A tryptophan sits in a loop of this thioredoxin from a Candidatus Melainabacteria bacterium, right beside the Cys-Gly-Tyr-Cys motif typical of the family's redox site. An 86-residue minibinder was modelled against this surface, and a script tried replacements on the best design so far, the baseline. The structures and every effect on binding came from a prediction model, not from experiments.

Target: MYNIFMITKLDEKNFDEYTKSGLKVVEFFAEWCGYCKMQKPILEEMEKVNIGQIDAEKSPSIARKFNINGFPTMIIMKNGSEVDRLVGFHSKYDIMSVVMKYLK

Starting binder: DEYRRLNAVVQELHTDFFLRHGRDLPRRNRDLSPDEFERRAHREFLRFLARPKNARKVRAVSGSRRLVERLARKYAAIVKLSYLPN

A model of the two together, with the target as the first chain:
């Protein structure tokens, strides 16, 4: 049985459509970011949460819209709106703990 | 109220600074301890704020140099999170 909670790669073309509905975790990253490299396998192991990743250097206007001040930054999006965020490197359990606040 | 308005301006300017210059900070400063790196990032952001266009935006909200420096220091700590110590 395949896990349907795979990571979606985001850019300007699909960001709005991906984030407009449901509960999503959107990670802003940069290629040079060491903590982002550590974060990636943790995100890949997560289940029952929809995760998008966006390169802030390739999509700087989106990163500016969310006032991204450091990497990684995970924005918790519910039905197109930011409801919470996590700045810096976080464990799977930290991320899920925050996500669970908004499951309804 | 002055604090909140100033923080909004400083945060927006810091995002612009970070997206333009964050890539180059580790290369220029790779021999620094994490605390030295944080202090350097803080000083470079203060220089960015001192550029005429940015200084006018800040002064439009607050004349307090101390408050500006306090808010700017907060974002230096956040920038440090973006770099893996070797």
């Amino acid at each position: 049985m395949y896990n349907i909670f795979m990571i979606t790669k985001l850019d300007e073309k699909n960001f709005d459509e991906y984030t407009k509905s449901g509960l999503k975790v959107v990670e802003f990253f940069a290629e040079w970011c060491g903590y982002c490299k550590m974060q990636k396998p943790i995100l890949e192991e997560m289940e029952k949460v929809n995760i998008g990743q966006i390169d802030a250097e390739k999509s700087p206007s989106i990163a500016r819209k969310f006032n991204i001040n450091g990497f990684p930054t995970m924005i918790i999006m519910k039905n197109g709106s930011e409801v919470d965020r996590l700045v810096g490197f976080h464990s799977k359990y930290d991320i899920m703990s925050v996500v669970m606040k908004y499951l309804k | 109220d002055e604090y909140r308005r100033l923080n909004a301006v400083v945060q927006e300017l810091h995002t612009d600074f970070f997206l333009r210059h964050g890539r180059d900070l580790p290369r220029r400063n790779r021999d620094l301890s994490p605390d030295e790196f944080e202090r350097r990032a803080h000083r470079e952001f203060l220089r960015f704020l001192a550029r005429p266009k940015n200084a006018r935006k800040v002064r439009a909200v607050s004349g307090s140099r101390r408050l500006v420096e306090r808010l700017a220091r907060k974002y230096a700590a956040i920038v440090k999170l973006s770099y893996l110590p070797n």

The binder's first helix ran from the target's Trp32 past Arg64 to the loop spanning Asn67 to Phe71. Its fourth helix met the same loop, and its tail reached the target's Tyr35 and Met38.

## Mutant 1: R20K

R20K in the binder produced predicted binding equivalent to the baseline's. Arg20, in the first helix, lay near the target's Arg64, and lysine kept that pairing of positive charges. Elsewhere, the binder's Phe18 gained contact with target Ile68, Gln11 lost its hydrogen bonds to target Asn69, and Tyr83 left target Trp32. The starting design stayed.

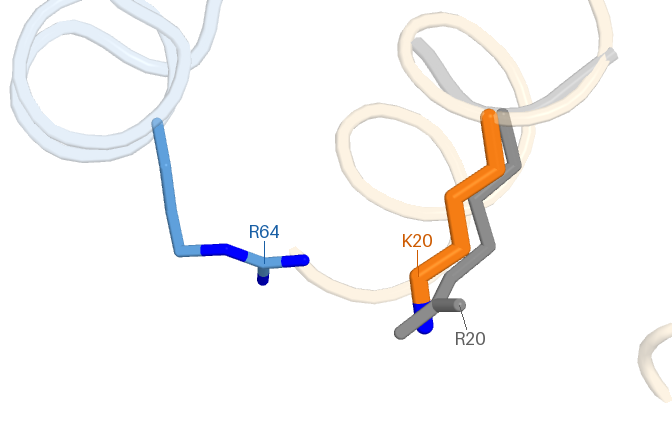
R20K near the target's Arg64, with the old side chain in gray, the new one in orange and target residues in blue. Here and below, any dashes link polar atoms that lie close in one sampled model; the text counts only contacts that most of the models share.

## Mutant 2: R23K, L81K, L84K

In the R23K, L81K, L84K mutant, the predicted bond with the target was weaker than in the baseline, and the model could not place the binder reliably. Arg23 had rested on the target's Trp32 and formed a salt bridge with Glu57. Leu84 had nestled against target Gly34, Tyr35 and Met38, while Leu81 grazed the surface near Val87. Charged lysines may suit those largely nonpolar spots poorly.

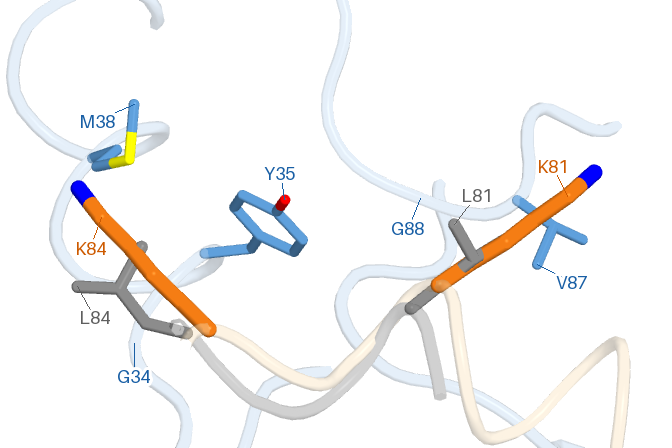
L84K and L81K with the target's Gly34, Tyr35, Met38, Val87 and Gly88.

## Mutant 3: F18Y, L19Y, R23E, V79S

Together, F18Y, L19Y, R23E and V79S reduced predicted binding and left the pose uncertain. The binder's Phe18 had sat among target Trp32, Asn69, Gly70 and Phe71, and Leu19 against Ala63 and Arg64; Val79 was peripheral. The tyrosines may have crowded those spots, and glutamate at 23 would turn the attraction to target Glu57 into repulsion. No single cause could be separated out.

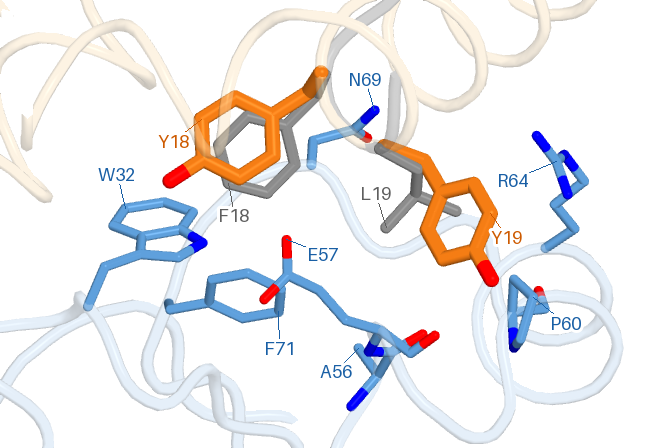
L19Y and F18Y laid onto the earlier pose, near the target's Trp32, Pro60, Arg64, Asn69 and Phe71.

## Mutant 4: G22R, I78V, L81F, L84Y

Per the model, G22R, I78V, L81F and L84Y probably impaired recognition of the target, and no dependable pose emerged. The binder's Gly22 had skimmed target Trp32, perhaps leaving little room for arginine. Valine shortened the side chain that met target Asn69, while aromatic rings replaced the leucines near target Tyr35. Any of these could have spoiled the fit.

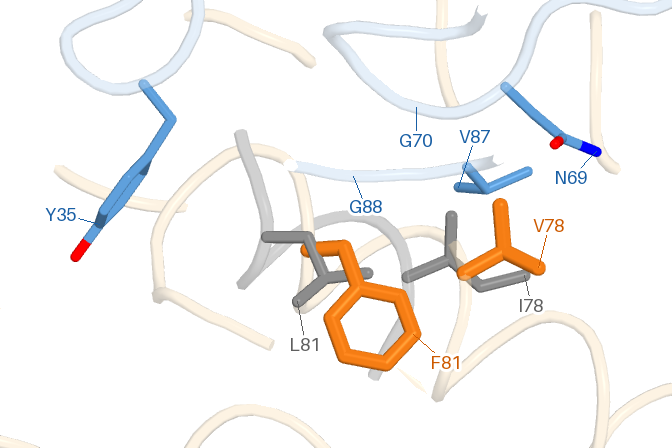
L81F and I78V with the target's Tyr35, Asn69, Gly70, Val87 and Gly88.

## Mutant 5: Q11L, K80Q, S82R

Q11L, K80Q and S82R may have made the binder less potent at binding, by the model's estimate, and its placement became doubtful. Leucine could not reproduce Gln11's side-chain hydrogen bond to target Asn69. Ser82 had fitted against target Trp32 and Phe71, bonding to the latter's backbone, in a space that arginine would plausibly overfill. Lys80 had only brushed target Tyr35.

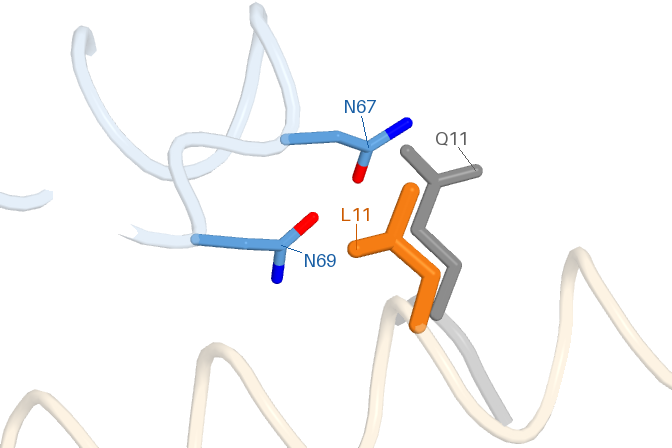
Q11L laid onto the earlier pose, beside the target's Asn67 and Asn69.

## Mutant 6: Q11E, T15V, Y75L, V79F

Compared with the baseline, Q11E, T15V, Y75L and V79F produced looser predicted binding, with no trustworthy pose. All four binder positions had bordered the target's Asn69. Thr15 had hydrogen bonded to both that residue and the backbone of Ile68. Valine has a similar shape but no hydroxyl, making T15V one plausible contributor.

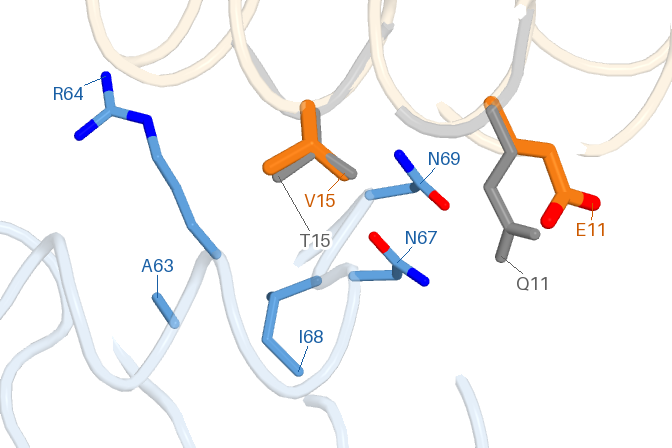
T15V and Q11E laid onto the earlier pose, with the target's Arg64, Asn67, Ile68 and Asn69.

## Mutant 7: E12Q, T15V, R20K, G22L

With E12Q, T15V, R20K and G22L, the computed bond with the target was weaker than the baseline's, and the docking was again unresolved. Glu12 had hardly reached target Asn67, and R20K alone had been neutral. That cast more suspicion on the missing Thr15 hydroxyl and on the added bulk at 22, beside target Trp32.

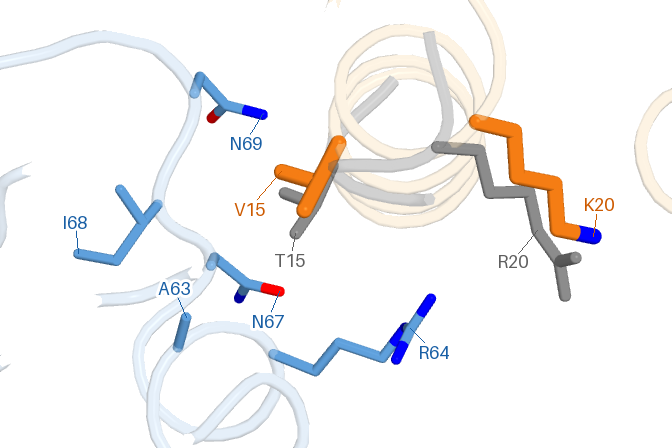
T15V and R20K laid onto the earlier pose, near the target's Arg64, Asn67, Ile68 and Asn69.

## Mutant 8: Y75D

In this binder, Y75D reduced predicted binding, and the model found no convincing pose. Tyr75, in the fourth helix, had leaned against the target's Asn69. Short, charged aspartate presumably could not replace that ring, whether in covering the target or in supporting the binder's own helices.

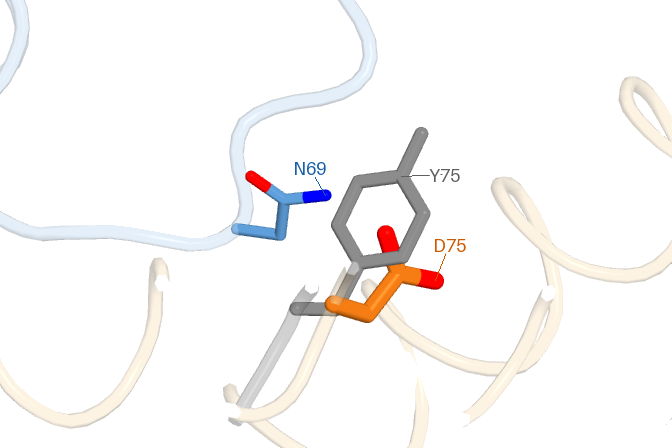
Y75D beside the target's Asn69.

## Mutant 9: Q11R, P26A, V68L

Per the model, Q11R, P26A and V68L probably enhanced recognition of the target. Arg11 kept the contact with target Asn67 and the bond from its own backbone to Asn69, but lacked glutamine's side-chain bond. Ala26 met target Trp32, which proline had not steadily done, while the binder's Tyr83 lost that contact. Position 68 remained off the interface.

Alanine suits a helix better than proline and may have helped the first helix settle against the tryptophan, though no replacement was tested alone. All three entered the new baseline.

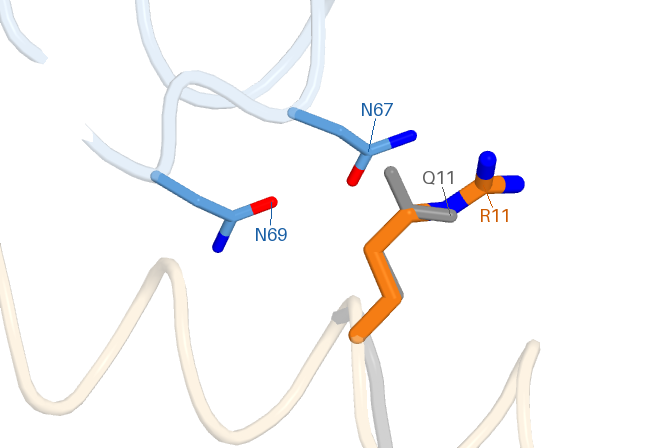
Q11R with the target's Asn67 and Asn69.

## Mutant 10: Y75F

Y75F may have left the binder less potent at binding than the baseline, according to the prediction. Phenylalanine still touched the target's Asn69, but the bond from the binder's Arg11 backbone to Asn69 disappeared. The tyrosine hydroxyl may have helped keep this region aligned, since a ring alone did not match it. Tyr75 stayed.

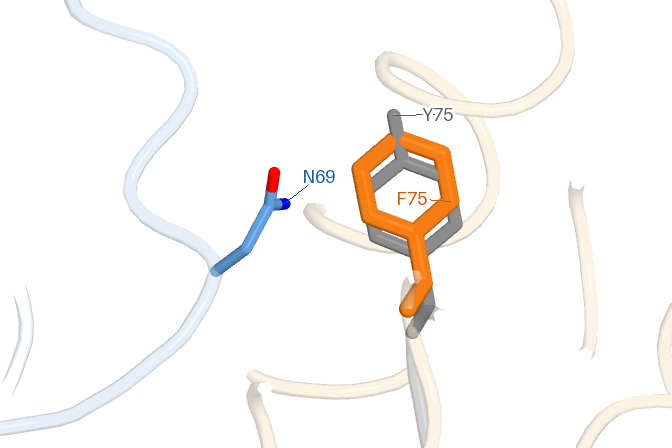
Y75F beside the target's Asn69.

## Mutant 11: E12R

E12R produced about the same predicted binding as the baseline. Glutamate had made glancing contact with the target's Asn67, and arginine brushed both Asn67 and Arg64. This first-helix position was apparently too peripheral for a charge reversal to matter, and the replacement was not kept.

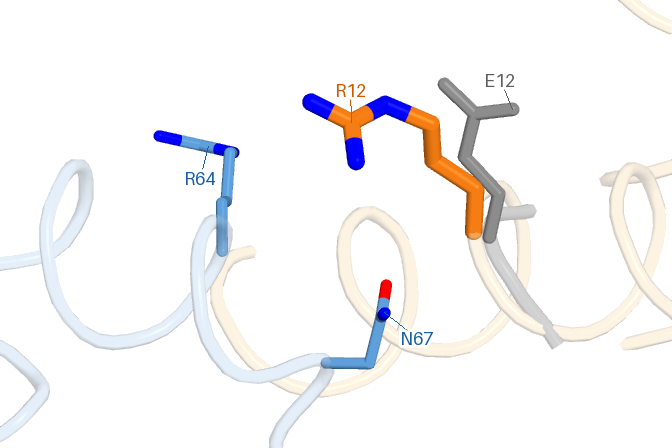
E12R near the target's Arg64 and Asn67.

## Mutant 12: F18L

In the F18L mutant, the predicted bond with the target was far stronger than in the baseline. Leucine kept phenylalanine's contacts with target Trp32, Asn69 and Phe71, giving up Gly70. Next door, the binder's Leu19 gained contacts with target Ala56 and Pro60. The smaller, still hydrophobic side chain probably let the first helix seat more snugly, so that its neighbour reached new surface. This mutant became the baseline.

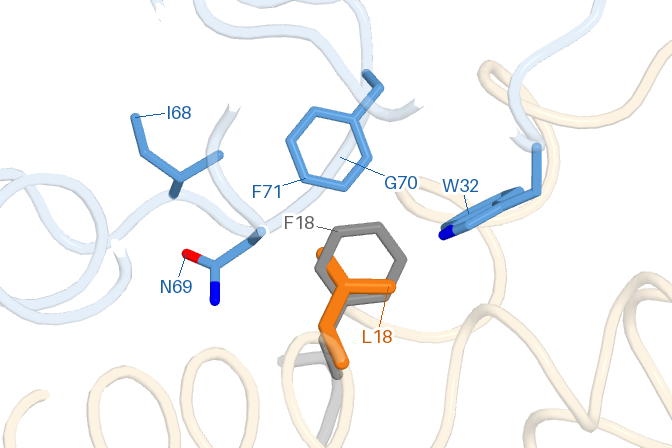
F18L among the target's Trp32, Ile68, Asn69, Gly70 and Phe71.

## Mutant 13: R20K

In this updated binder, R20K did not appreciably alter predicted binding. Arginine had held its charge close to the target's Arg64, whereas lysine only skimmed that residue. Any relief from repulsion seemed too small to matter, and the baseline was unchanged.

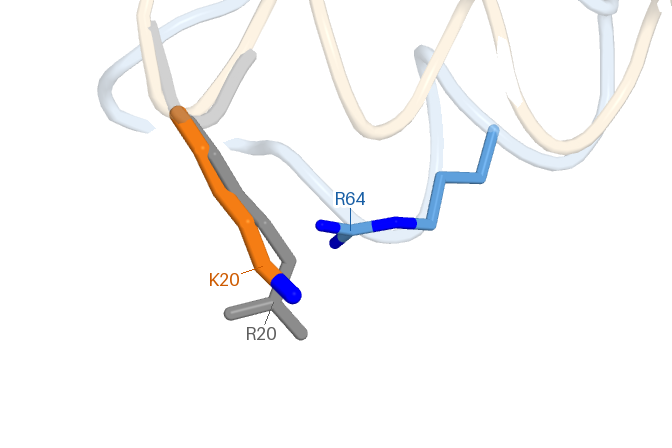
R20K next to the target's Arg64.

## Mutant 14: R11Q, T15V, R23K, R51D

Per the model, R11Q, T15V, R23K and R51D probably impaired recognition of the target. Val15 still touched target Arg64 and Asn67 but lost threonine's hydrogen bonds to Ile68 and Asn69. Lys23 stayed on target Trp32 without the Glu57 salt bridge. Gln11 shed arginine's like-charge pairing with target Arg85, but also the backbone bond to Asn69. Position 51 was off the interface.

The binder's Ser82 gained backbone bonds to target Gly34 and Phe71, which apparently did not offset the polar contacts lost along the first helix.

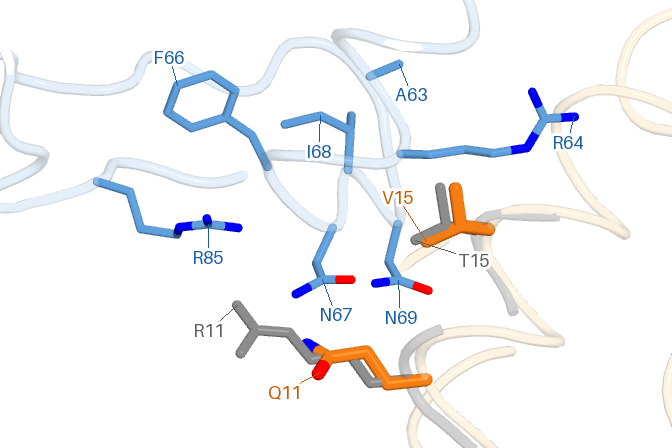
T15V and R11Q with the target's Arg64, Asn67, Ile68, Asn69 and Arg85.

## Mutant 15: R11S, R23N, V79E, L81Y

The model suggested that R11S, R23N, V79E and L81Y made the binder far less potent at binding. Ser11 hydrogen bonded to target Asn69, but both it and the binder's Thr15 lost contact with Asn67. Asn23 touched target Trp32 yet could not form the Glu57 salt bridge. Glu79, like valine, grazed target Asn69, and Tyr81 added Gly88 to leucine's contact with target Val87. The losses probably contributed, though the contacts did not fully explain so large a drop.

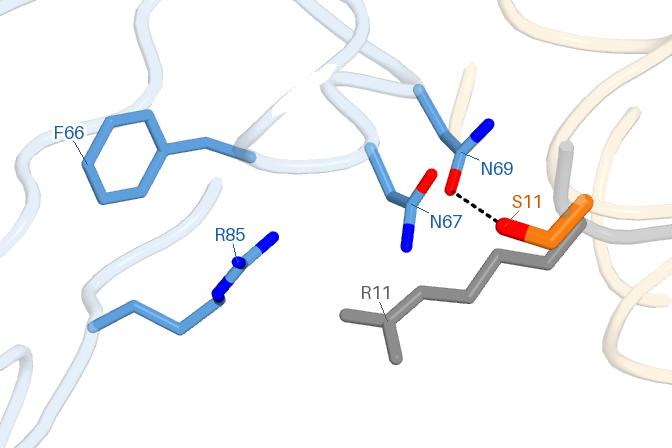
R11S with the target's Phe66, Asn67, Asn69 and Arg85.

## Mutant 16: R20K, R30P, R40K, H42R

R20K, R30P, R40K and H42R produced tighter predicted binding than the baseline. Lys20 again eased away from the target's Arg64, and the binder's Ser82 gained a backbone bond to target Gly34. Position 30, in a loop, and positions 40 and 42, in the second helix, had no steady target contact before or after. As R20K alone had been neutral, these distant replacements may have acted through the binder's fold, but the contacts left the cause unclear. All four were carried forward.

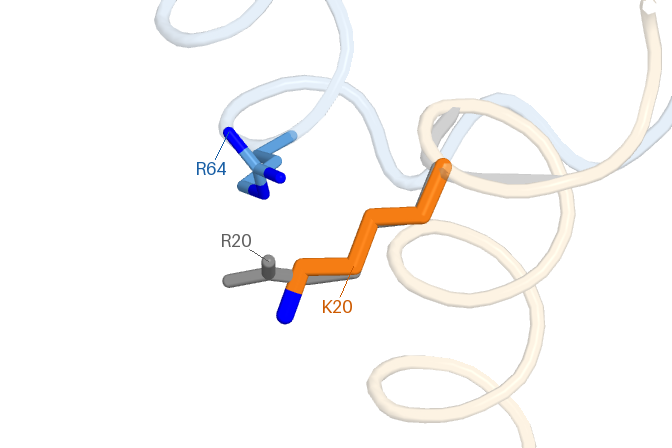
R20K beside the target's Arg64.

## Mutant 17: T15V, Y75F, S82T

In the T15V, Y75F, S82T mutant, the predicted bond with the target was far weaker than in the baseline. Val15 lost the hydrogen bonds to target Ile68 and Asn69. Phe75 still met Asn69, but Arg11's backbone bond to it vanished, as with Y75F alone.

Thr82 kept the side-chain bond to target Phe71 and added contact with Cys33, yet lost serine's backbone-to-backbone bonds with Gly34 and Phe71. The binder's Leu18 also left target Phe71, and Leu81 left Val87. The combination seemed to loosen both contacting helices at once.

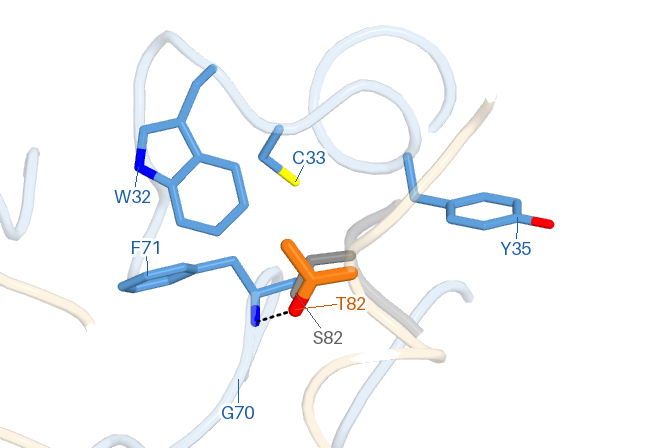
S82T among the target's Trp32, Cys33, Tyr35, Gly70 and Phe71.

## What the predictions favored

The best design was mutant 16, carrying Q11R, F18L, R20K, P26A, R30P, R40K, H42R and V68L. Its interface was confidently modelled, and its predicted binding was far better than the starting binder's.

Final binder: DEYRRLNAVVRELHTDFLLKHGRDLARRNPDLSPDEFERKARREFLRFLARPKNARKVRAVSGSRRLLERLARKYAAIVKLSYLPN

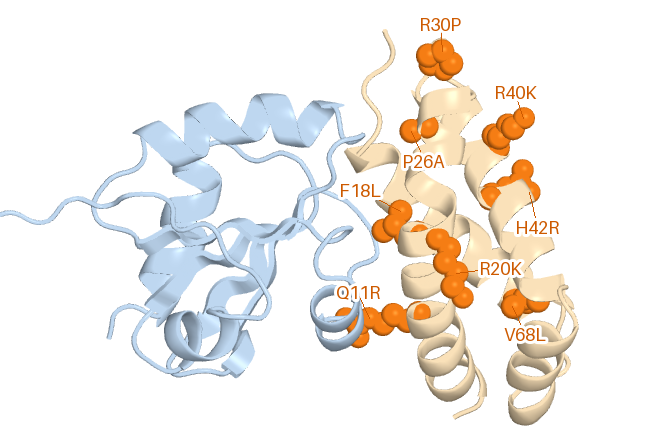
The final complex, with the target in pale blue, the binder in pale orange and side chains that differ from the start as orange spheres.

Around the target's Trp32, the predictions favored a close, modestly sized fit: alanine at binder position 26, serine at 82 and, most clearly, leucine rather than phenylalanine at 18. Leu19 covered target Ala56, Pro60 and Ala63, while Leu81 met Val87 and Leu84 met Tyr35 and Met38.

At the target's Asn69 loop, they favored Thr15's hydroxyl and a tyrosine at 75, with the binder's Arg11, His14 and Ile78 alongside. Salt bridges completed the interface, from Arg23 to target Glu31 and Glu57, and from Asp16 to target Arg64. Positions 12 and 20 tolerated the replacements tried.

The clearest thing to avoid was trading Tyr75 for aspartate or phenylalanine. The predictions also disfavored removing Thr15's hydroxyl, replacing Arg23, enlarging Gly22 or Ser82, and putting charged or aromatic side chains at 81 and 84, though each of these was seen only in combination with other replacements.